The site on the C2 domain of Caenorhabditis elegans UNC-10, a Rab-3-interacting molecule, posed a mixed chemical problem. A small nonpolar patch of leucine, proline and valine lay among charged and polar side chains, so a binder had to cover it while leaving those neighbours either partners or access to water.

Target sequence: IFGRIEVSFVYSHHDRQLSVALVRGFDLPPRSDGTPRNPYVKIFLLPDRSEKSRRQSAVIAETLMPVWDEVFYYNGLTEPMLLQRVLELTVWDYDKFGTNSFLGETLIDLASVPLDGEHSLMC

Starting nanobody (VHH) sequence: QVQLVESGGGLVQAGGSLRLSCAASGFTDDIIFMYWYRQAPGKEREWVAAIRVRDGSTEYADSVKGRFTISRDNAKNTVYLQMNSLKPEDTAVYYCYVESTAEYWGQGTQVTVSA

Predicted complex (target, then binder):
Amino acid sequence: IFGRIEVSFVYSHHDRQLSVALVRGFDLPPRSDGTPRNPYVKIFLLPDRSEKSRRQSAVIAETLMPVWDEVFYYNGLTEPMLLQRVLELTVWDYDKFGTNSFLGETLIDLASVPLDGEHSLMC
Amino acid sequence: QVQLVESGGGLVQAGGSLRLSCAASGFTDDIIFMYWYRQAPGKEREWVAAIRVRDGSTEYADSVKGRFTISRDNAKNTVYLQMNSLKPEDTAVYYCYVESTAEYWGQGTQVTVSA
Repeated sequence: IFGRIEVSFVYSHHDRQLSVALVRGFDLPPRSDGTPRNPYVKIFLLPDRSEKSRRQSAVIAETLMPVWDEVFYYNGLTEPMLLQRVLELTVWDYDKFGTNSFLGETLIDLASVPLDGEHSLMC
Repeated sequence: QVQLVESGGGLVQAGGSLRLSCAASGFTDDIIFMYWYRQAPGKEREWVAAIRVRDGSTEYADSVKGRFTISRDNAKNTVYLQMNSLKPEDTAVYYCYVESTAEYWGQGTQVTVSA
């Protein structure tokens, strides 16, 4: 078990908006040669896998403890729609030579978690 | 061991209909969503529709809303895609997809819509 990410969620009923705060990661595993990673996160609000659902963080270079501090928004969500959705977060290691490595994922069933909660990614 | 087998593709005139099927077998973990994707020549594979296994709720890509219907047989792990009012731009290989501990793709079934 490696690596964790810190995320939080806020749903605004009035604005019909889900906010996803991607704060940081920690305890990411280094590469096999011992060098640090270039982490970034991809997000989908499942089951929608179109570009309207896709979000991607910045790449943070050469760290095992990235701080992204980014907020992503999903609009037009009624509470019943939200409760049918699953938030998928995947963590990747960007390689300048084009061989990005998958580091881990987490699936968050929005019907079963507090919408202002913190979630950790287990790799 | 895990298998996704699509069927129902073919050649059809614009305005016509086809019904695709995907039979899923060999899964030991719970399936949360079942999906249809498609890939037209020279384009990236794109998501088309999904159904949540727990309660049958559905979601569609904007390009197919109102024309395509995804459904599932509750007694079987079989998902269907009813495609109505077909257009030439719907021409593609259609894939069944399931994500659990890994990505599982069917072999694809060709749909060709002639003008």

All structures and changes in binding described here were predicted by computation, and none was measured. Residues are numbered sequentially along each chain, not by an antibody scheme.

In the starting model, binder Phe33, Tyr35, Ala50 and Glu59 surrounded target Pro47, and binder Trp47 lay along the loop that followed it. The binder's CDR2 loop reached target Gln84 and Asp109. Each variant was compared with the parent sequence, meaning the best design at that point.

## Variant 1: positions 55 and 97

The first variant changed aspartate 55 to glutamine in CDR2 and tyrosine 97 to isoleucine in CDR3. The aspartate had hydrogen-bonded to target Gln84, and the tyrosine had grazed target Arg49. The pair was predicted to impair binding and was dropped. No reliable binding geometry emerged, and the effects of the two replacements could not be separated.

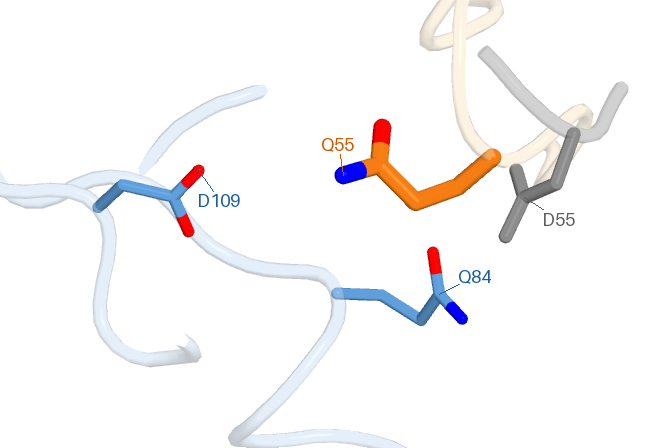
Aspartate 55 to glutamine, laid onto the parent's pose, with the old side chain gray, the new one orange, and target Gln84 and Asp109 blue. Only one of the repeated predictions is pictured each time, with dashes for its possible hydrogen bonds; a bond that most other predictions lack is treated as absent in the text.

## Variant 2: position 55

A single replacement, aspartate 55 to serine, altered the same partner of target Gln84. This variant was a poorer predicted binder and was not kept. Its placement was uncertain, but in these surroundings a neutral hydroxyl may have been an inadequate substitute for the carboxylate.

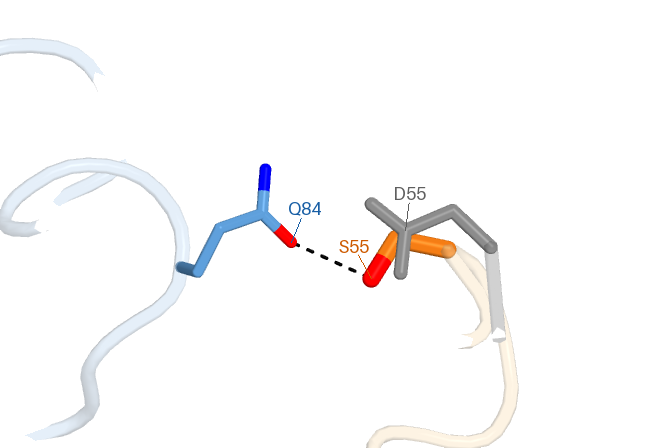
Aspartate 55 to serine, beside target Gln84.

## Variant 3: positions 33 and 35

In CDR1, phenylalanine 33 to tyrosine was combined with tyrosine 35 to leucine. Both original rings had rested on target Pro47, the phenylalanine also meeting target Leu46 and Val86. The variant was predicted to bind far worse and was discarded. No dependable complex was obtained. Either a hydroxyl added to a nonpolar contact or the loss of a ring could have been responsible.

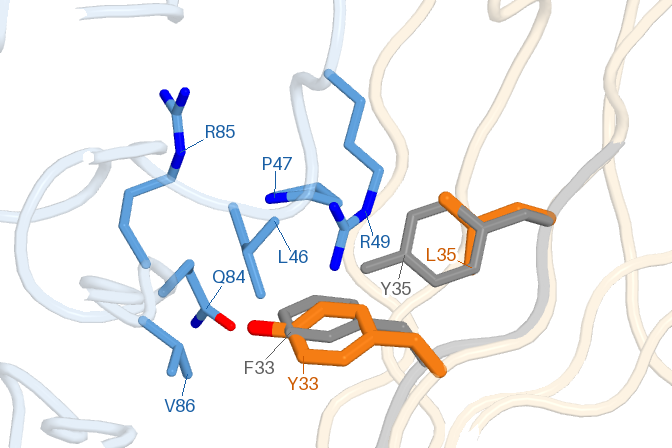
Phenylalanine 33 to tyrosine and tyrosine 35 to leucine, laid onto the parent's pose near target Leu46, Pro47 and Val86.

## Variant 4: position 35

Changing only tyrosine 35 to glutamine removed one of the rings against target Pro47. This was predicted to be very harmful, and the parent sequence stood. The binder could not be placed with confidence. Aromatic faces pack well against proline, and a flexible amide probably could not supply that surface.

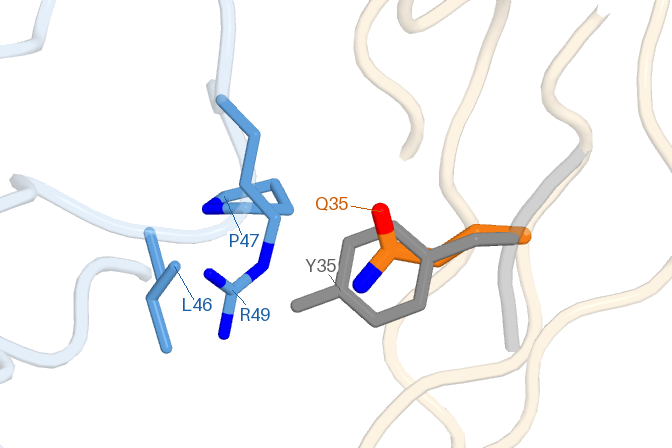
Tyrosine 35 to glutamine, laid onto the parent's pose with target Leu46, Pro47 and Arg49.

## Variant 5: position 59

The replacement of glutamate 59 to tyrosine affected a CDR2 side chain that had also leaned on target Pro47. The variant was predicted to bind more weakly and was set aside. With no trustworthy pose, the cause remained open: the ring may have been too bulky, or the negative charge may have been useful.

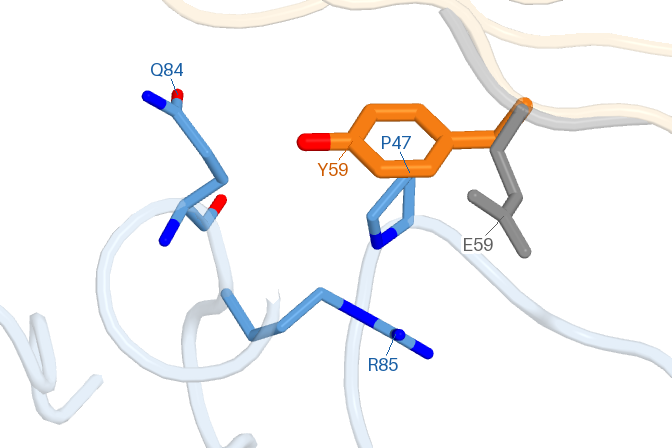
Glutamate 59 to tyrosine, laid onto the parent's pose with target Pro47, Gln84 and Arg85.

## Variant 6: positions 33 and 54

Phenylalanine 33 to tyrosine returned, now with arginine 54 to lysine in CDR2. The phenylalanine had covered the nonpolar patch, and the arginine had formed a salt bridge with target Asp109. Together they were predicted to impair binding severely, and neither was retained. The geometry was unresolved. A second large loss involving binder Tyr33 cast suspicion on its hydroxyl, although another replacement accompanied it both times.

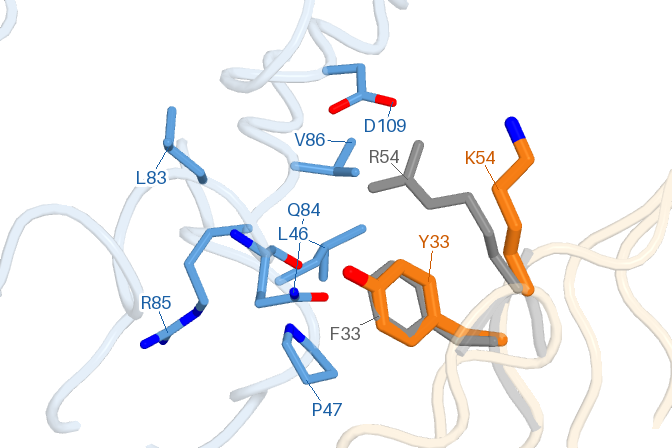
Phenylalanine 33 to tyrosine and arginine 54 to lysine, laid onto the parent's pose near target Leu46, Pro47, Val86 and Asp109.

## Variant 7: positions 55 and 57

Aspartate 55 to glutamine was paired with serine 57 to phenylalanine. Both original CDR2 residues had hydrogen-bonded to target Gln84. The variant was predicted to bind far more tightly and became the parent sequence.

Binder Phe57 lay against target Pro47, Gln84 and Arg85, while binder Gln55 only brushed that glutamine. Binder Arg52 gained packing against target Gln84 and a hydrogen bond to the backbone of target Leu83, and binder Arg54 lost its salt bridge to target Asp109. Broader packing plausibly outweighed the lost polar contacts, though this comparison alone could not divide the credit.

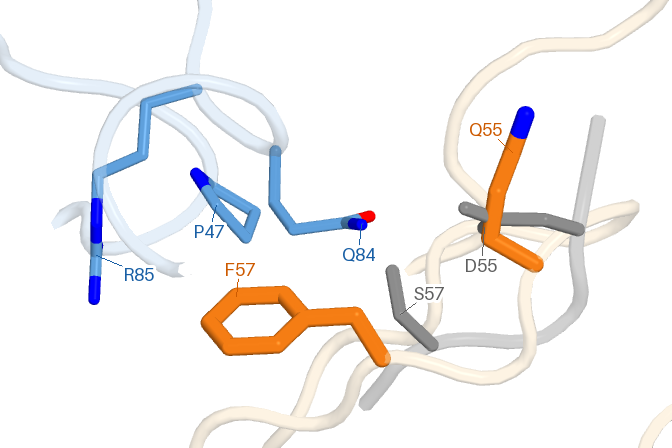
Serine 57 to phenylalanine and aspartate 55 to glutamine, with target Pro47, Gln84 and Arg85.

## Variant 8: positions 35 and 50

This variant changed tyrosine 35 to glycine and, in CDR2, alanine 50 to proline. Both residues had contacted target Pro47 in the new parent sequence, where the tyrosine also reached target Arg49. It was a much poorer predicted binder and went no further. No clear binding mode was found. Glycine removed a whole side chain from the interface, and proline may additionally have strained the backbone.

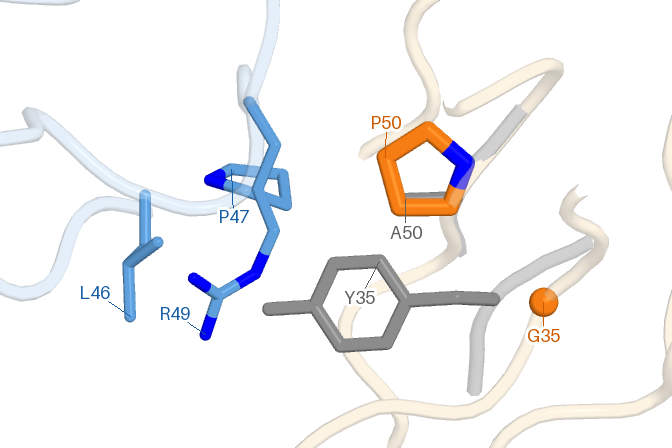
Tyrosine 35 to glycine and alanine 50 to proline, laid onto the parent's pose with target Leu46, Pro47 and Arg49.

## Variant 9: positions 35 and 52

Tyrosine 35 to glycine was next combined with arginine 52 to alanine in CDR2. The tyrosine had touched target Pro47 and Arg49, while the arginine had bonded to the target backbone at Leu83 and Gln84 and paired with target Asp109. The combination was predicted to be very harmful and was rejected. Its contacts could not be assigned reliably, but stripping two large side chains probably left too little to hold the site.

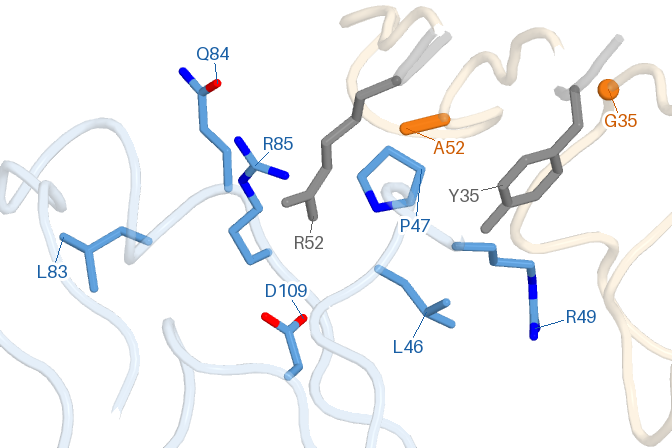
Arginine 52 to alanine and tyrosine 35 to glycine, near target Pro47, Arg49, Leu83, Gln84 and Asp109.

## Variant 10: position 101

Threonine 101 to serine trimmed a CDR3 residue with no persistent target contact. The replacement was predicted to be harmless but offered no gain, so it was not adopted. Serine likewise made no lasting contact, suggesting that the missing methyl group mattered little.

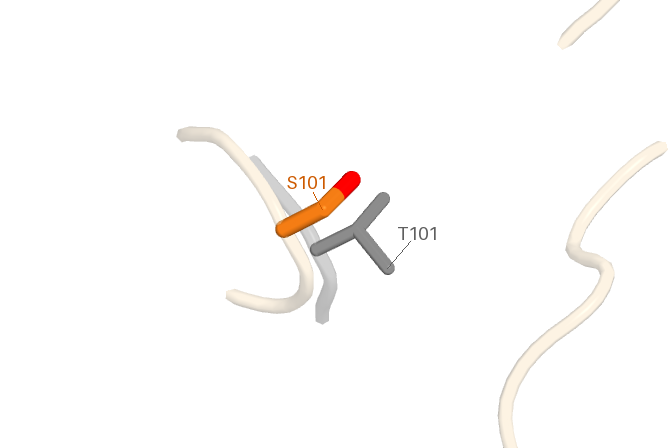
Threonine 101 to serine, with no target residue close enough to draw.

## Variant 11: position 55

Glutamine 55 to serine shortened a side chain that had only skimmed target Gln84. This was predicted to improve binding, and the variant, carrying Ser55 and Phe57, became the parent sequence.

The serine hydrogen-bonded to target Gln84, although binder Arg52 lost its bond to the backbone of target Leu83. A short side chain may have made that contact more readily than a long, flexible one. Serine had fared differently in variant 2, but there it replaced aspartate and had a different neighbour. Variants 2 and 11 differed only at binder position 57, which isolated phenylalanine as the source of the large predicted gap between them.

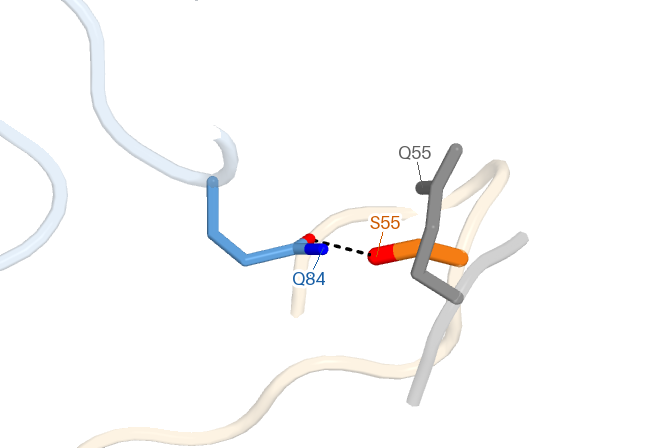
Glutamine 55 to serine, beside target Gln84.

## Variant 12: positions 33 and 97

Phenylalanine 33 to leucine came with tyrosine 97 to glutamine. The first ring had covered target Leu46, Pro47 and Val86, and the second had just reached target Arg49. The variant was predicted to bind much more weakly and was dropped. It yielded no convincing complex. Leucine may have covered the patch less fully than a flat ring, though the glutamine could also have contributed.

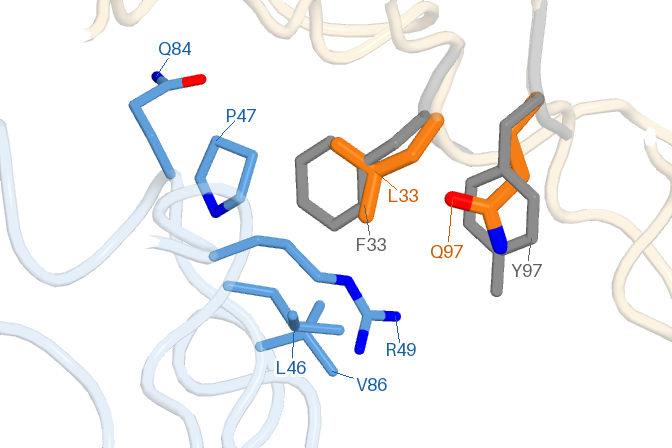
Phenylalanine 33 to leucine and tyrosine 97 to glutamine, laid onto the parent's pose near target Leu46, Pro47, Arg49 and Val86.

## Variant 13: positions 35 and 97

Tyrosine 35 to serine was joined by tyrosine 97 to tryptophan. The former had pressed against target Pro47 and Arg49, while the latter had lightly touched that arginine. The variant was predicted to bind far worse, leaving the parent sequence in place. The binder adopted a different pose, with its Trp97 against target Arg49 and its Ser35 lacking a stable contact. The larger ring apparently could not make up for the one removed.

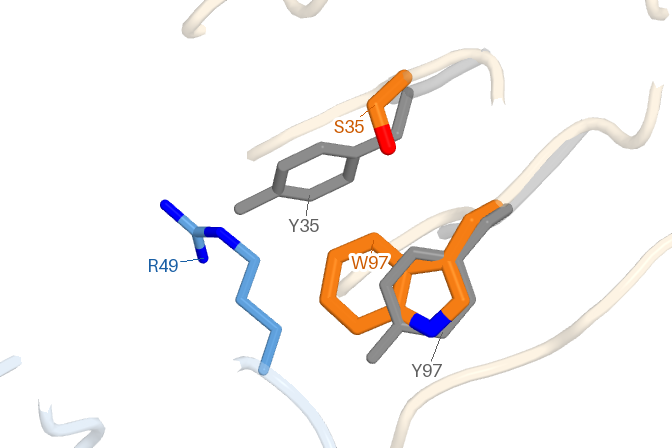
Tyrosine 35 to serine and tyrosine 97 to tryptophan near target Arg49, with the parent laid onto the new pose.

## Variant 14: positions 30 and 57

Here the replacements were aspartate 30 to proline in CDR1 and phenylalanine 57 to serine. The aspartate had no regular target partner, whereas the ring had rested on target Pro47 and Gln84. The pair was predicted to impair binding greatly and was discarded. No pose was dependable. Loss of the ring was the likelier cause, given variants 2 and 11, but proline might also have reshaped CDR1.

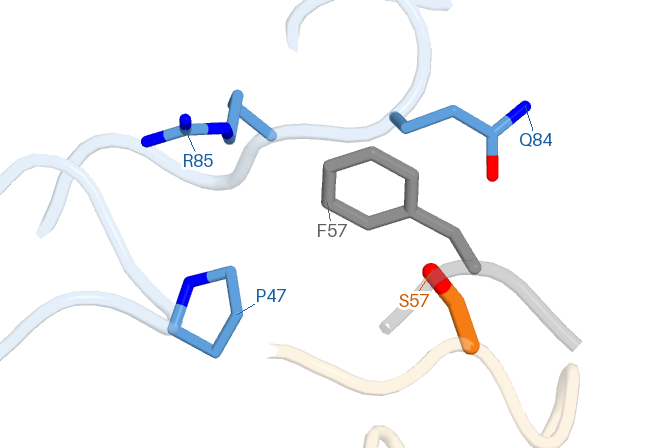
Phenylalanine 57 to serine, with target Pro47, Gln84 and Arg85.

## Variant 15: positions 35 and 57

Tyrosine 35 to threonine and phenylalanine 57 to leucine replaced two rings that had contacted target Pro47. The result was a poorer predicted binder and was not carried forward.

Leucine still met target Pro47 and Gln84, but threonine found no steady partner. Binder Ala50 left target Pro47, and the salt bridges from binder Arg52 and Glu99 to target Asp109 and Arg49, respectively, disappeared. Binder Glu59 gained a contact with target Asp48. Leucine seemed to preserve part of the ring's role, though the wider loosening could not be traced to either replacement.

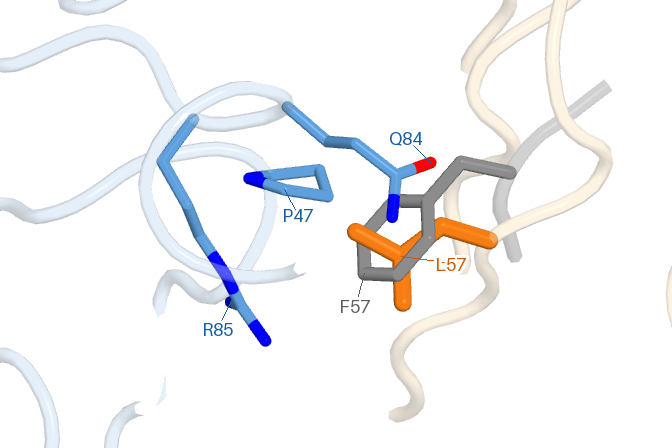
Phenylalanine 57 to leucine, with target Pro47, Gln84 and Arg85.

## Variant 16: position 103

Glutamate 103 to lysine reversed a charge in CDR3 that had no consistent contact with the target. The variant was predicted to bind about as well as the parent sequence, which was retained. Lysine also stayed unengaged, probably too far from the target's charges to matter.

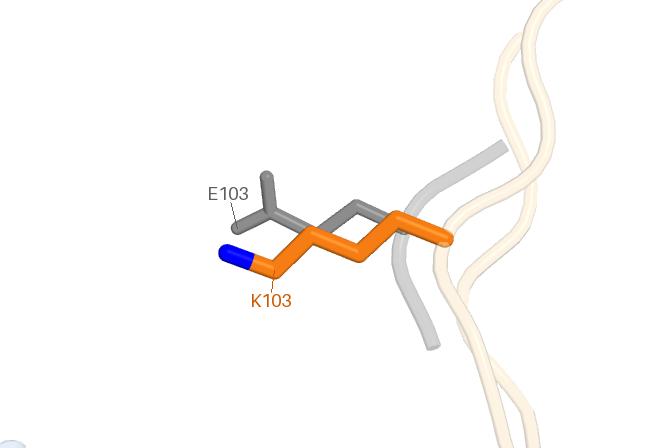
Glutamate 103 to lysine, with no target residue near enough to show.

## Variant 17: position 101

Threonine 101 to serine was repeated in the current parent sequence, where the threonine still lacked a target partner. It was again predicted to be harmless, without benefit, and was left out. Serine gained no stable contact, as expected for a position outside the interface.

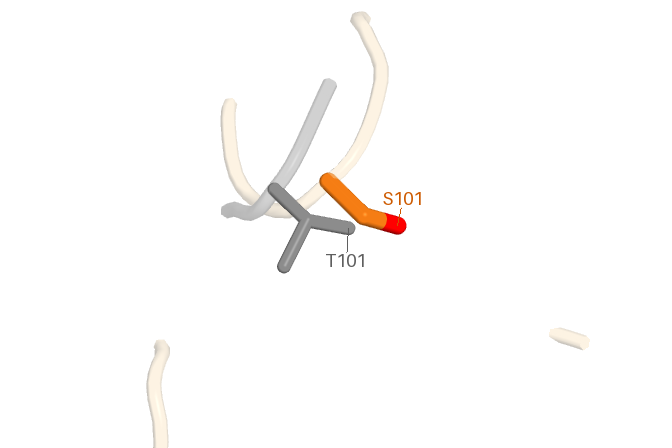
Threonine 101 to serine, with no target residue within drawing range.

## Variant 18: position 52

Arginine 52 to methionine replaced a residue that had packed against target Gln84, hydrogen-bonded to its backbone and formed a salt bridge with target Asp109. This was predicted to be very harmful, and arginine stayed. The variant could not be positioned reliably. Methionine offered a long chain but neither a charge nor side-chain hydrogen-bond donors, which pointed to the guanidinium group as the important feature.

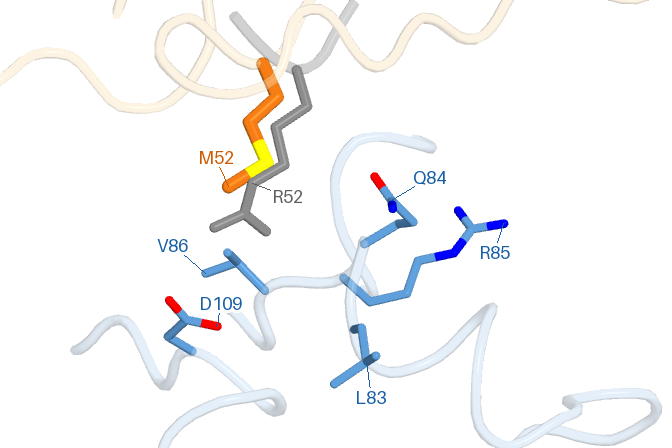
Arginine 52 to methionine, near target Leu83, Gln84 and Asp109.

## Variant 19: position 97

Tyrosine 97 to phenylalanine removed the hydroxyl from a ring in marginal contact with target Arg49. Predicted binding was essentially unchanged, and the replacement was not adopted. Phenylalanine made the same glancing contact, so the hydroxyl appeared dispensable.

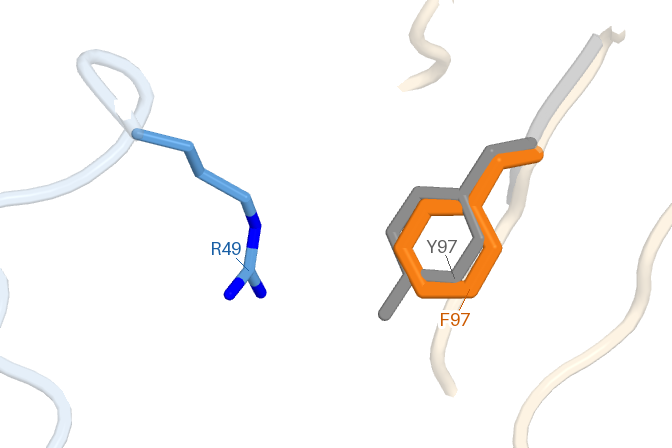
Tyrosine 97 to phenylalanine, beside target Arg49.

## The resulting design

The best design overall was variant 11: QVQLVESGGGLVQAGGSLRLSCAASGFTDDIIFMYWYRQAPGKEREWVAAIRVRSGFTEYADSVKGRFTISRDNAKNTVYLQMNSLKPEDTAVYYCYVESTAEYWGQGTQVTVSA

It differed from the start by aspartate 55 to serine and serine 57 to phenylalanine. It was predicted to bind far better than the starting nanobody, with moderate confidence in the modelled interface.

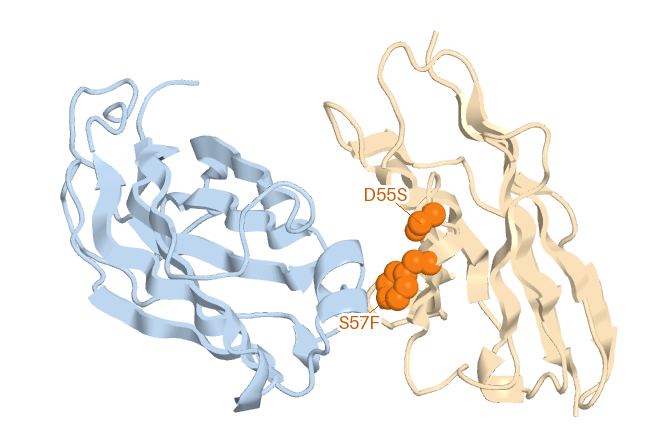
The final complex, with the target pale blue, the binder pale orange and the side chains that differ from the start as orange spheres.

## What the predictions favored

The predictions favored aromatic rings at binder positions 33, 35 and 57, gathered around target Pro47. Single-residue comparisons supported Tyr35 and Phe57, whereas Phe33 was only ever changed alongside another residue. Beside this cluster, they favored binder Arg52, linking the backbone of target Gln84 with target Asp109. With binder Phe57 present, serine at position 55 was preferred over glutamine as a partner for target Gln84, and aspartate was not tried in that setting.

Binder Trp47 lay against target Asp48, Arg49 and Ser50, and binder Glu59, Asp62 and Glu99 formed salt bridges with target Arg85, Lys52 and Arg49, respectively. Both glutamates also sat near acidic target residues. Of these four binder positions only 59 was varied, and the loss with tyrosine suggested that not every neighbour of the proline suited a ring.

The tested replacements at binder positions 101 and 103 made little difference, as did phenylalanine at 97. The changes to avoid, on these predictions, were shrinking the three central rings, removing the charged, hydrogen-bonding group at 52 and, less certainly, adding a hydroxyl at 33.